Scientist: The target is a GntR family transcriptional regulator from Eubacteriales: MAFEEGVSIYLQVARMVEDDILAGRLGAEDPVPSTNAFARHFNINPATVAKGFALLVDEGIIYKRRGLGMFVTPQGREIVRGKRRRTFFETRIPALCAEARALGVEPAQFAAAVRNCMEQNGGEKI

The starting nanobody is: QVKLEESGGGLVQAGGSLRLSCAASGRTDSIFAMGWFRQTPGKERELVAAIFIESGTTHYADSVKGRFTISRDNAKSTVYLQMNSLKPEDTAVYYCAARELFSSPEYWGPGTQVTVSS

Computed backbone of the complex, before any changes:
Amino acid sequence: MAFEEGVSIYLQVARMVEDDILAGRLGAEDPVPSTNAFARHFNINPATVAKGFALLVDEGIIYKRRGLGMFVTPQGREIVRGKRRRTFFETRIPALCAEARALGVEPAQFAAAVRNCMEQNGGEKI
Amino acid sequence: QVKLEESGGGLVQAGGSLRLSCAASGRTDSIFAMGWFRQTPGKERELVAAIFIESGTTHYADSVKGRFTISRDNAKSTVYLQMNSLKPEDTAVYYCAARELFSSPEYWGPGTQVTVSS
């Protein structure tokens, strides 16, 4: 497992936890992996993991139970979902459209490709 | 890689009890959560119970809450499902599953049949 270049490691740590929450692999009141377990699994500095977790705490996505570790808040999934939706529509979509225009992709062709792609997806996990 | 083996399934009368075991072998220190799913013919697998290995936190499907208990023996890398007050609708193939941290591969056992007769 490799972290993406050009993005701070602690931001990627936070994103990985958010991904599990969005996917439903971590639900409300579920334990988040400990800082040490996370750091050991990915061979990164525990302080970097703690910094990523602190962002999630500040945003109300996870919380600390004294002596027991970190847990997902009841509202954590909706907070993550709202944040990720805003970024998706405000940043990701415009950037993708700009690239499509630069490549000469016709709007109807682009829309059809997106529709087809979305109709092909599905699945669930524990 | 992780390998899972279930045991303890079988035929039991309604109201009876069974205890399922799932032994994990291989690289077991990477397991974050283990649990039990069940499947009846023509239906999707459903979660029955799960346990988070580090914290011991447990979850249960509403249909089994109060009747089933999931537990662990970390020294043996084994998870148990104690099934009490069994009903005919509990009849299914029961699968042990394990998950590593974050988008990591999931592991499944071959399954064990539980049949509850009236």

Colleague: None of these binders has been made or assayed; all structures and outcomes are predictions.

Scientist: Numbering sequentially along each chain, what does the nanobody mutant G56->P/S103->T do?

Colleague: Neither G56 in CDR2 nor S103 in CDR3 steadily touches the target. The mutant underperforms the starting design, our baseline, in silico and has no reliable pose. Contacts don't explain this, though proline might strain the loop.

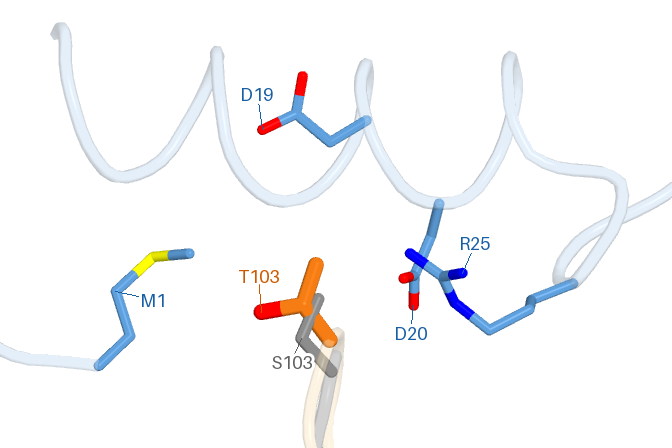
S103->T is shown near target M1, D19, D20 and R25, with the old side chain gray, the new orange and target residues blue. In every panel, a dashed line is a polar contact in that particular model; some don't hold up in repeat predictions, and the text doesn't count them.

Scientist: What about D29->V/R99->K?

Colleague: D29 in CDR1 has no stable contact, while R99 in CDR3 salt-bridges target D20 and hydrogen-bonds to the target's R25 backbone. In silico, this pair underperforms. Its placement is uncertain; lysine keeps the charge but may not reproduce arginine's hydrogen bonding.

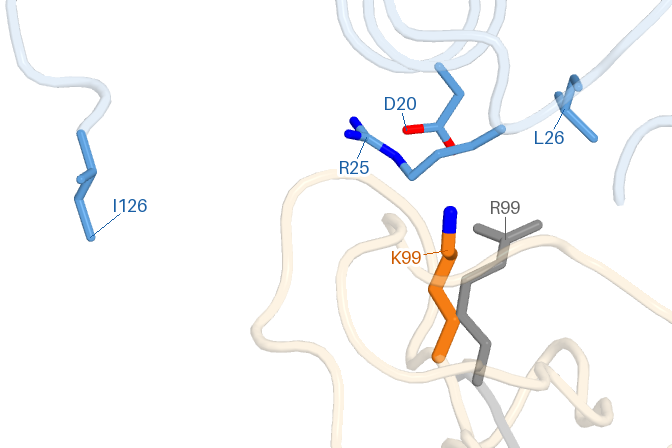
R99->K is shown with target D20, R25, L26 and I126.

Scientist: And F52->L/E54->P/S55->M in CDR2?

Colleague: F52 rests against target D30 and P31, E54 hydrogen-bonds to target S34, and S55 touches target P31. The mutant underperforms badly in silico, with no dependable pose. Proline cannot make glutamate's hydrogen bonds, although any of these swaps could be responsible.

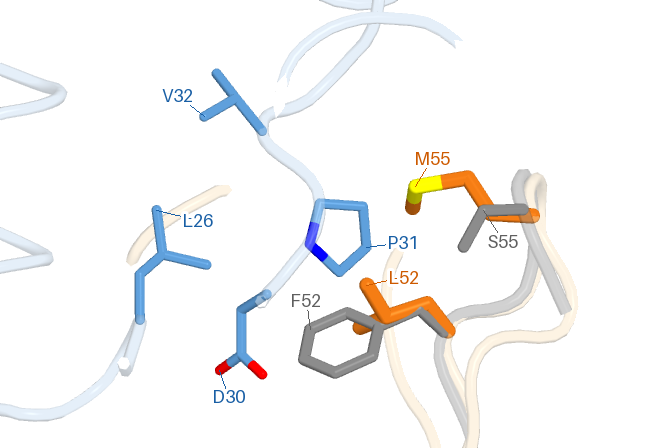
F52->L/S55->M is overlaid on the baseline pose beside target L26, D30, P31 and V32.

Scientist: How does F32->S/F52->H/T57->M fare?

Colleague: F32 in CDR1 lies against target L26, V32 and P33, while F52 and T57 share target P31. It underperforms in silico. No clear pose emerges, but polar replacements for both phenylalanines probably suit this nonpolar patch less well.

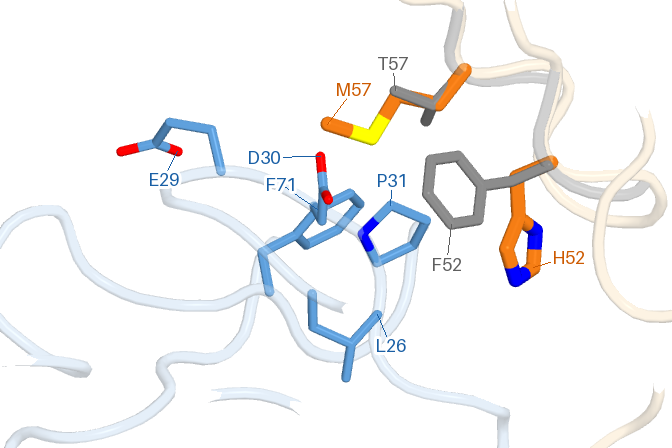
F52->H/T57->M is overlaid on the baseline pose near target L26, D30 and P31.

Scientist: What happens with L101->M/S103->T/S104->D in CDR3?

Colleague: L101 contacts target P33 and H41, S103 has no regular partner, and S104 grazes target H41. This mutant outperforms in silico and becomes the baseline. M101 keeps leucine's contacts and adds target A37, F38 and F42; T103 brushes target D20 and R25; D104 salt-bridges that R25. Binder E100 also meets target H41, while binder E54 loses its backbone bond to target S34. Methionine's flexible reach and the new charge pair may both help.

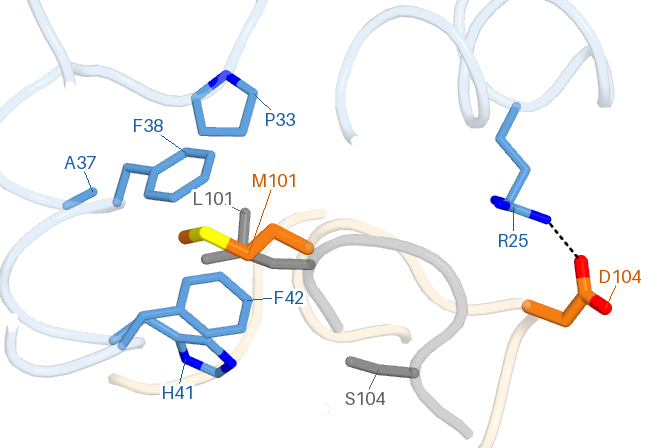
L101->M/S104->D is shown with target R25, P33, A37, F38, H41 and F42.

Scientist: From there, F52->Y/F102->W?

Colleague: F52 now touches target L26, D30 and P31, and F102 in CDR3 nestles among target M16, V17, D20, P33, F38 and F42. The pair underperforms by a wide margin in silico and cannot be placed reliably. Tryptophan may overfill that largely hydrophobic pocket, or tyrosine's hydroxyl may crowd its neighbors.

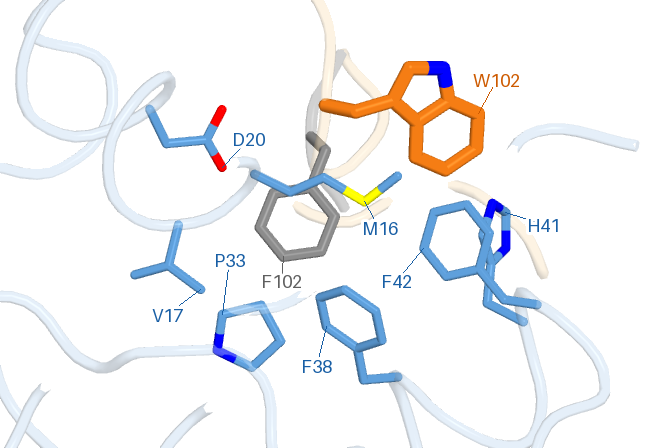
F102->W is shown among target M16, V17, D20, P33, F38 and F42.

Scientist: And S55->K/F102->T?

Colleague: S55 leans on target P31, and F102 occupies that pocket. In silico the mutant underperforms severely, without a convincing pose. Small, polar threonine probably leaves much of the ring's space empty, though the lysine may contribute.

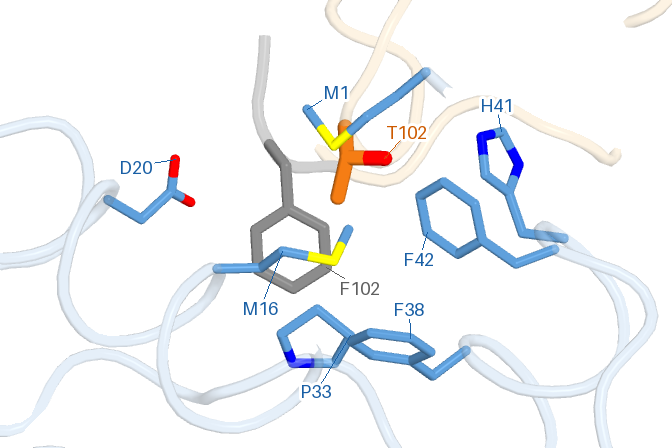
F102->T is overlaid on the baseline pose among target M16, P33, F38 and F42.

Scientist: What comes of F32->K/F52->Y/D104->Y?

Colleague: Both phenylalanines cover the patch around target L26, and D104 pairs with target R25. These swaps greatly underperform in silico. The pose is unresolved, but putting a charge against nonpolar residues and removing a salt bridge are both plausible costs.

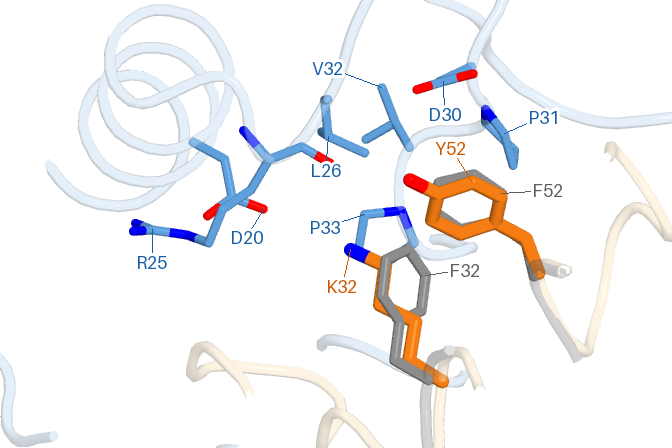
F32->K/F52->Y is overlaid on the baseline pose near target L26, P31, V32 and P33.

Scientist: How about S55->T/E100->N/T103->E?

Colleague: S55 touches target P31, E100 meets target H41, and T103 skims target D20 and R25. The mutant underperforms in silico. T55 and N100 keep those contacts, but E103 has no stable partner. Binder E54 regains its backbone bond, while binder F32 loses target V32 and binder R99 its bond to target R25. Perhaps glutamate near the acidic target D20 unsettles the loop.

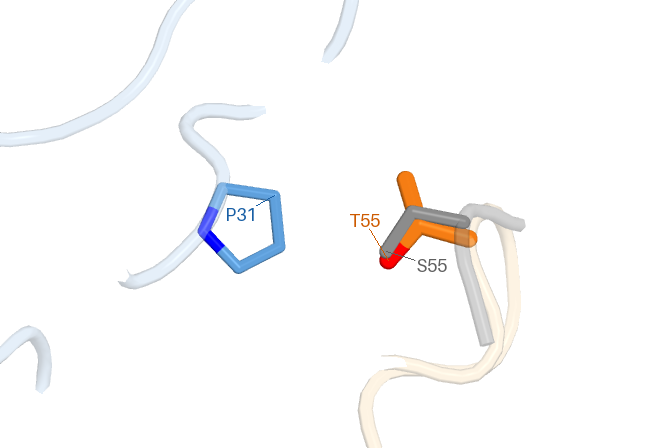
S55->T is shown beside target P31.

Scientist: What does R99->A/D104->G do?

Colleague: These residues form salt bridges with target D20 and R25, respectively. In silico, the mutant underperforms heavily and lacks a trustworthy pose. Removing both complementary charges is the likely cause.

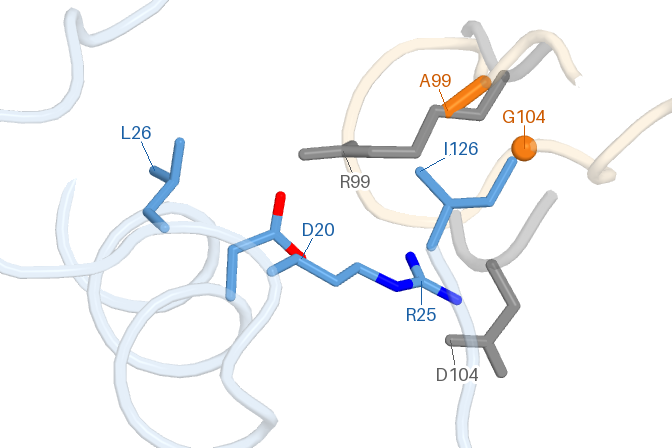
R99->A/D104->G is shown with target D20, R25, L26 and I126.

Scientist: And A33->R/E106->Q?

Colleague: Neither A33 in CDR1 nor E106 in CDR3 consistently touches the target in this baseline. Together the swaps outperform in silico and are carried forward. R33 hydrogen-bonds to the backbone of target R25, while Q106 stays free. Binder E54 recovers its backbone bond, but binder R99 loses its own, and binder E100 and M101 release target H41 and F38, respectively. Arginine's long reach may help, though its effect isn't isolated.

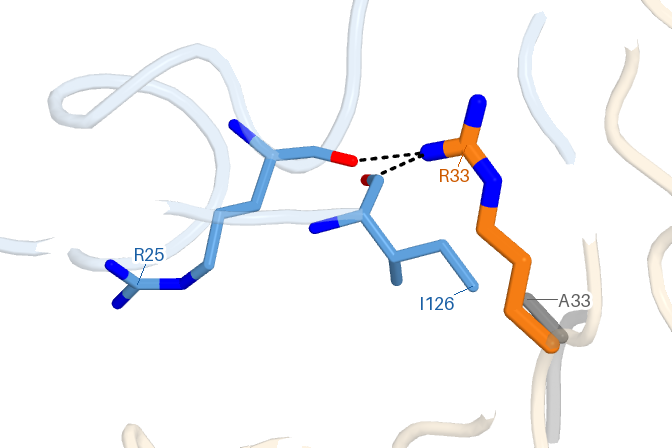
A33->R is shown with target R25 and I126.

Scientist: What about R33->Y/A98->L/R99->D?

Colleague: R33 bonds to target R25, A98 in CDR3 has no lasting contact, and R99 pairs with target D20. This combination underperforms sharply in silico, leaving no credible pose. Aspartate would be expected to repel target D20, and tyrosine may not replace binder R33's bond.

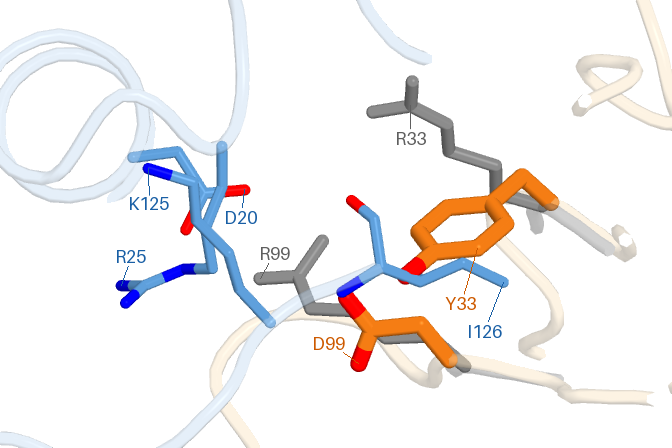
R33->Y/R99->D is overlaid on the baseline pose near target D20, R25, K125 and I126.

Scientist: How does S55->I/R99->Y/F102->Y compare?

Colleague: S55 contacts target P31, R99 bridges to target D20, and F102 fills the hydrophobic pocket. It underperforms the baseline by a long way in silico. With no reliable pose, I can only infer that the missing charge, a buried hydroxyl, or both are costly.

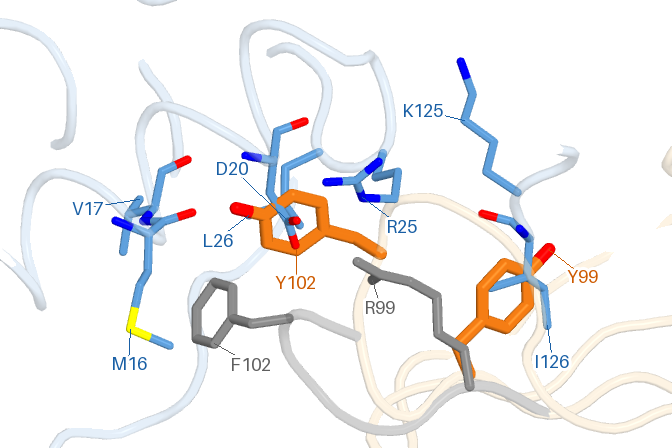
R99->Y/F102->Y is overlaid on the baseline pose near target M16, V17, D20 and R25.

Scientist: And I53->L/P105->F?

Colleague: I53 in CDR2 and P105 in CDR3 make no persistent target contact. In silico the pair outperforms, giving a new baseline. Neither new residue gains a steady contact. Binder R99 regains its backbone bond to target R25 but stops packing against it, binder E100 and M101 recover target H41 and F38, and binder H59 loses a hydrogen bond to target D30. The loops may settle differently, but the contacts offer no direct explanation.

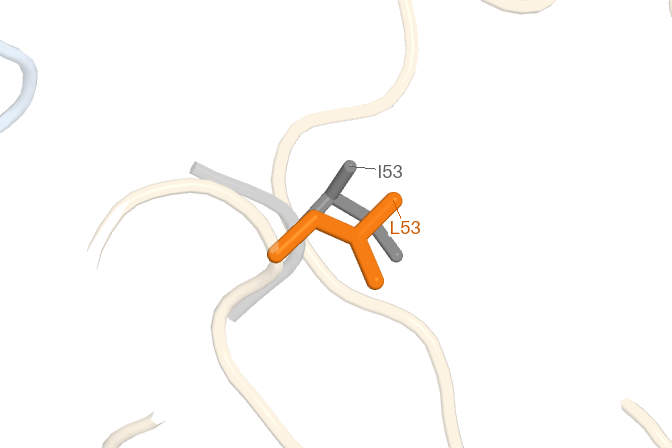
I53->L is shown with no target residue close enough to draw.

Scientist: What happens with M101->L/T103->S/D104->S?

Colleague: M101 spans target P33, A37, F38, H41 and F42, T103 grazes target D20 and R25, and D104 salt-bridges that R25. Restoring the starting residues underperforms in silico. L101 reaches only target P33 and H41, both serines make only glancing contacts, and binder F102 loses target P33. This again suggests that the broader packing and the salt bridge matter, without separating them.

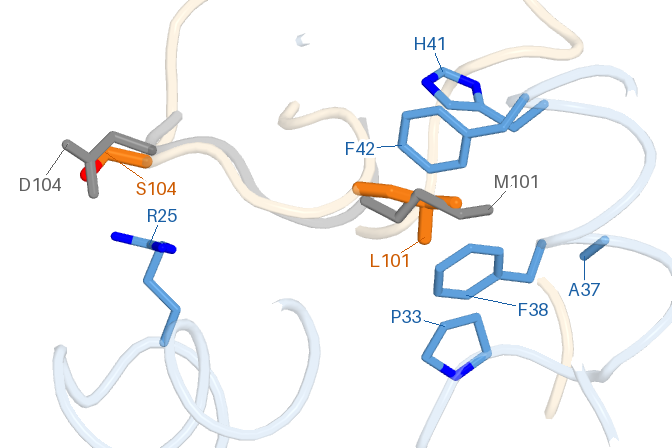
M101->L/D104->S is shown with target R25, P33, A37, F38, H41 and F42.

Scientist: And R99->E/T103->P?

Colleague: R99 engages target D20 and the backbone of target R25, and T103 lightly touches both residues. The mutant underperforms markedly in silico and has no dependable pose. Glutamate probably repels target D20, and proline may distort CDR3.

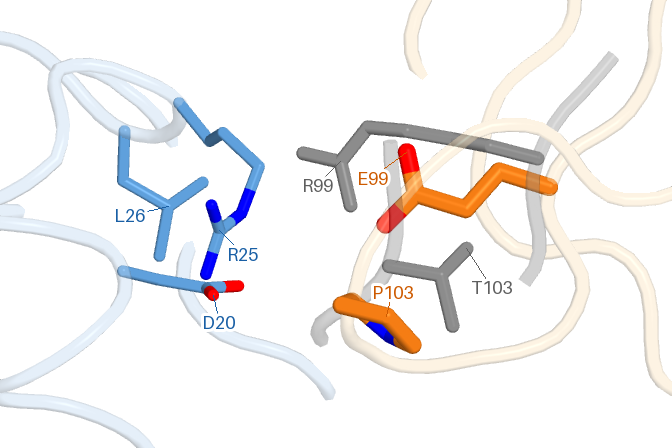
R99->E/T103->P is shown with target D20, R25 and L26.

Scientist: Which design is best overall?

Colleague: The one carrying A33->R/I53->L/L101->M/S103->T/S104->D/P105->F/E106->Q. It far outperforms the start in silico, with a confidently modelled interface: QVKLEESGGGLVQAGGSLRLSCAASGRTDSIFRMGWFRQTPGKERELVAAIFLESGTTHYADSVKGRFTISRDNAKSTVYLQMNSLKPEDTAVYYCAAREMFTDFQYWGPGTQVTVSS

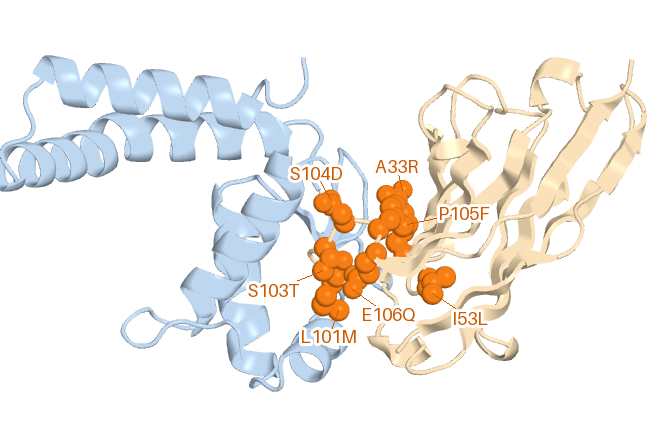
The final complex is shown with the target pale blue, the binder pale orange and side chains that differ from the start as orange spheres.

Scientist: So what does this target want from a binder?

Colleague: The swaps come in groups, so individual preferences are inferred. In CDR3, the predictions favor phenylalanine at 102 for the pocket lined by target M16, V17, F38 and F42, with a flexible methionine beside it at 101. They also favor complementary charges: binder R99 facing target D20, and binder D104 facing target R25. Binder F32 and F52 supply nonpolar rings for the patch around target L26 and P31, while binder E54 hydrogen-bonds to target S34.

The predictions disfavor mutants that replace binder R99, even with lysine, resize or add polarity to those three phenylalanines, or put proline at binder positions 54, 56 or 103.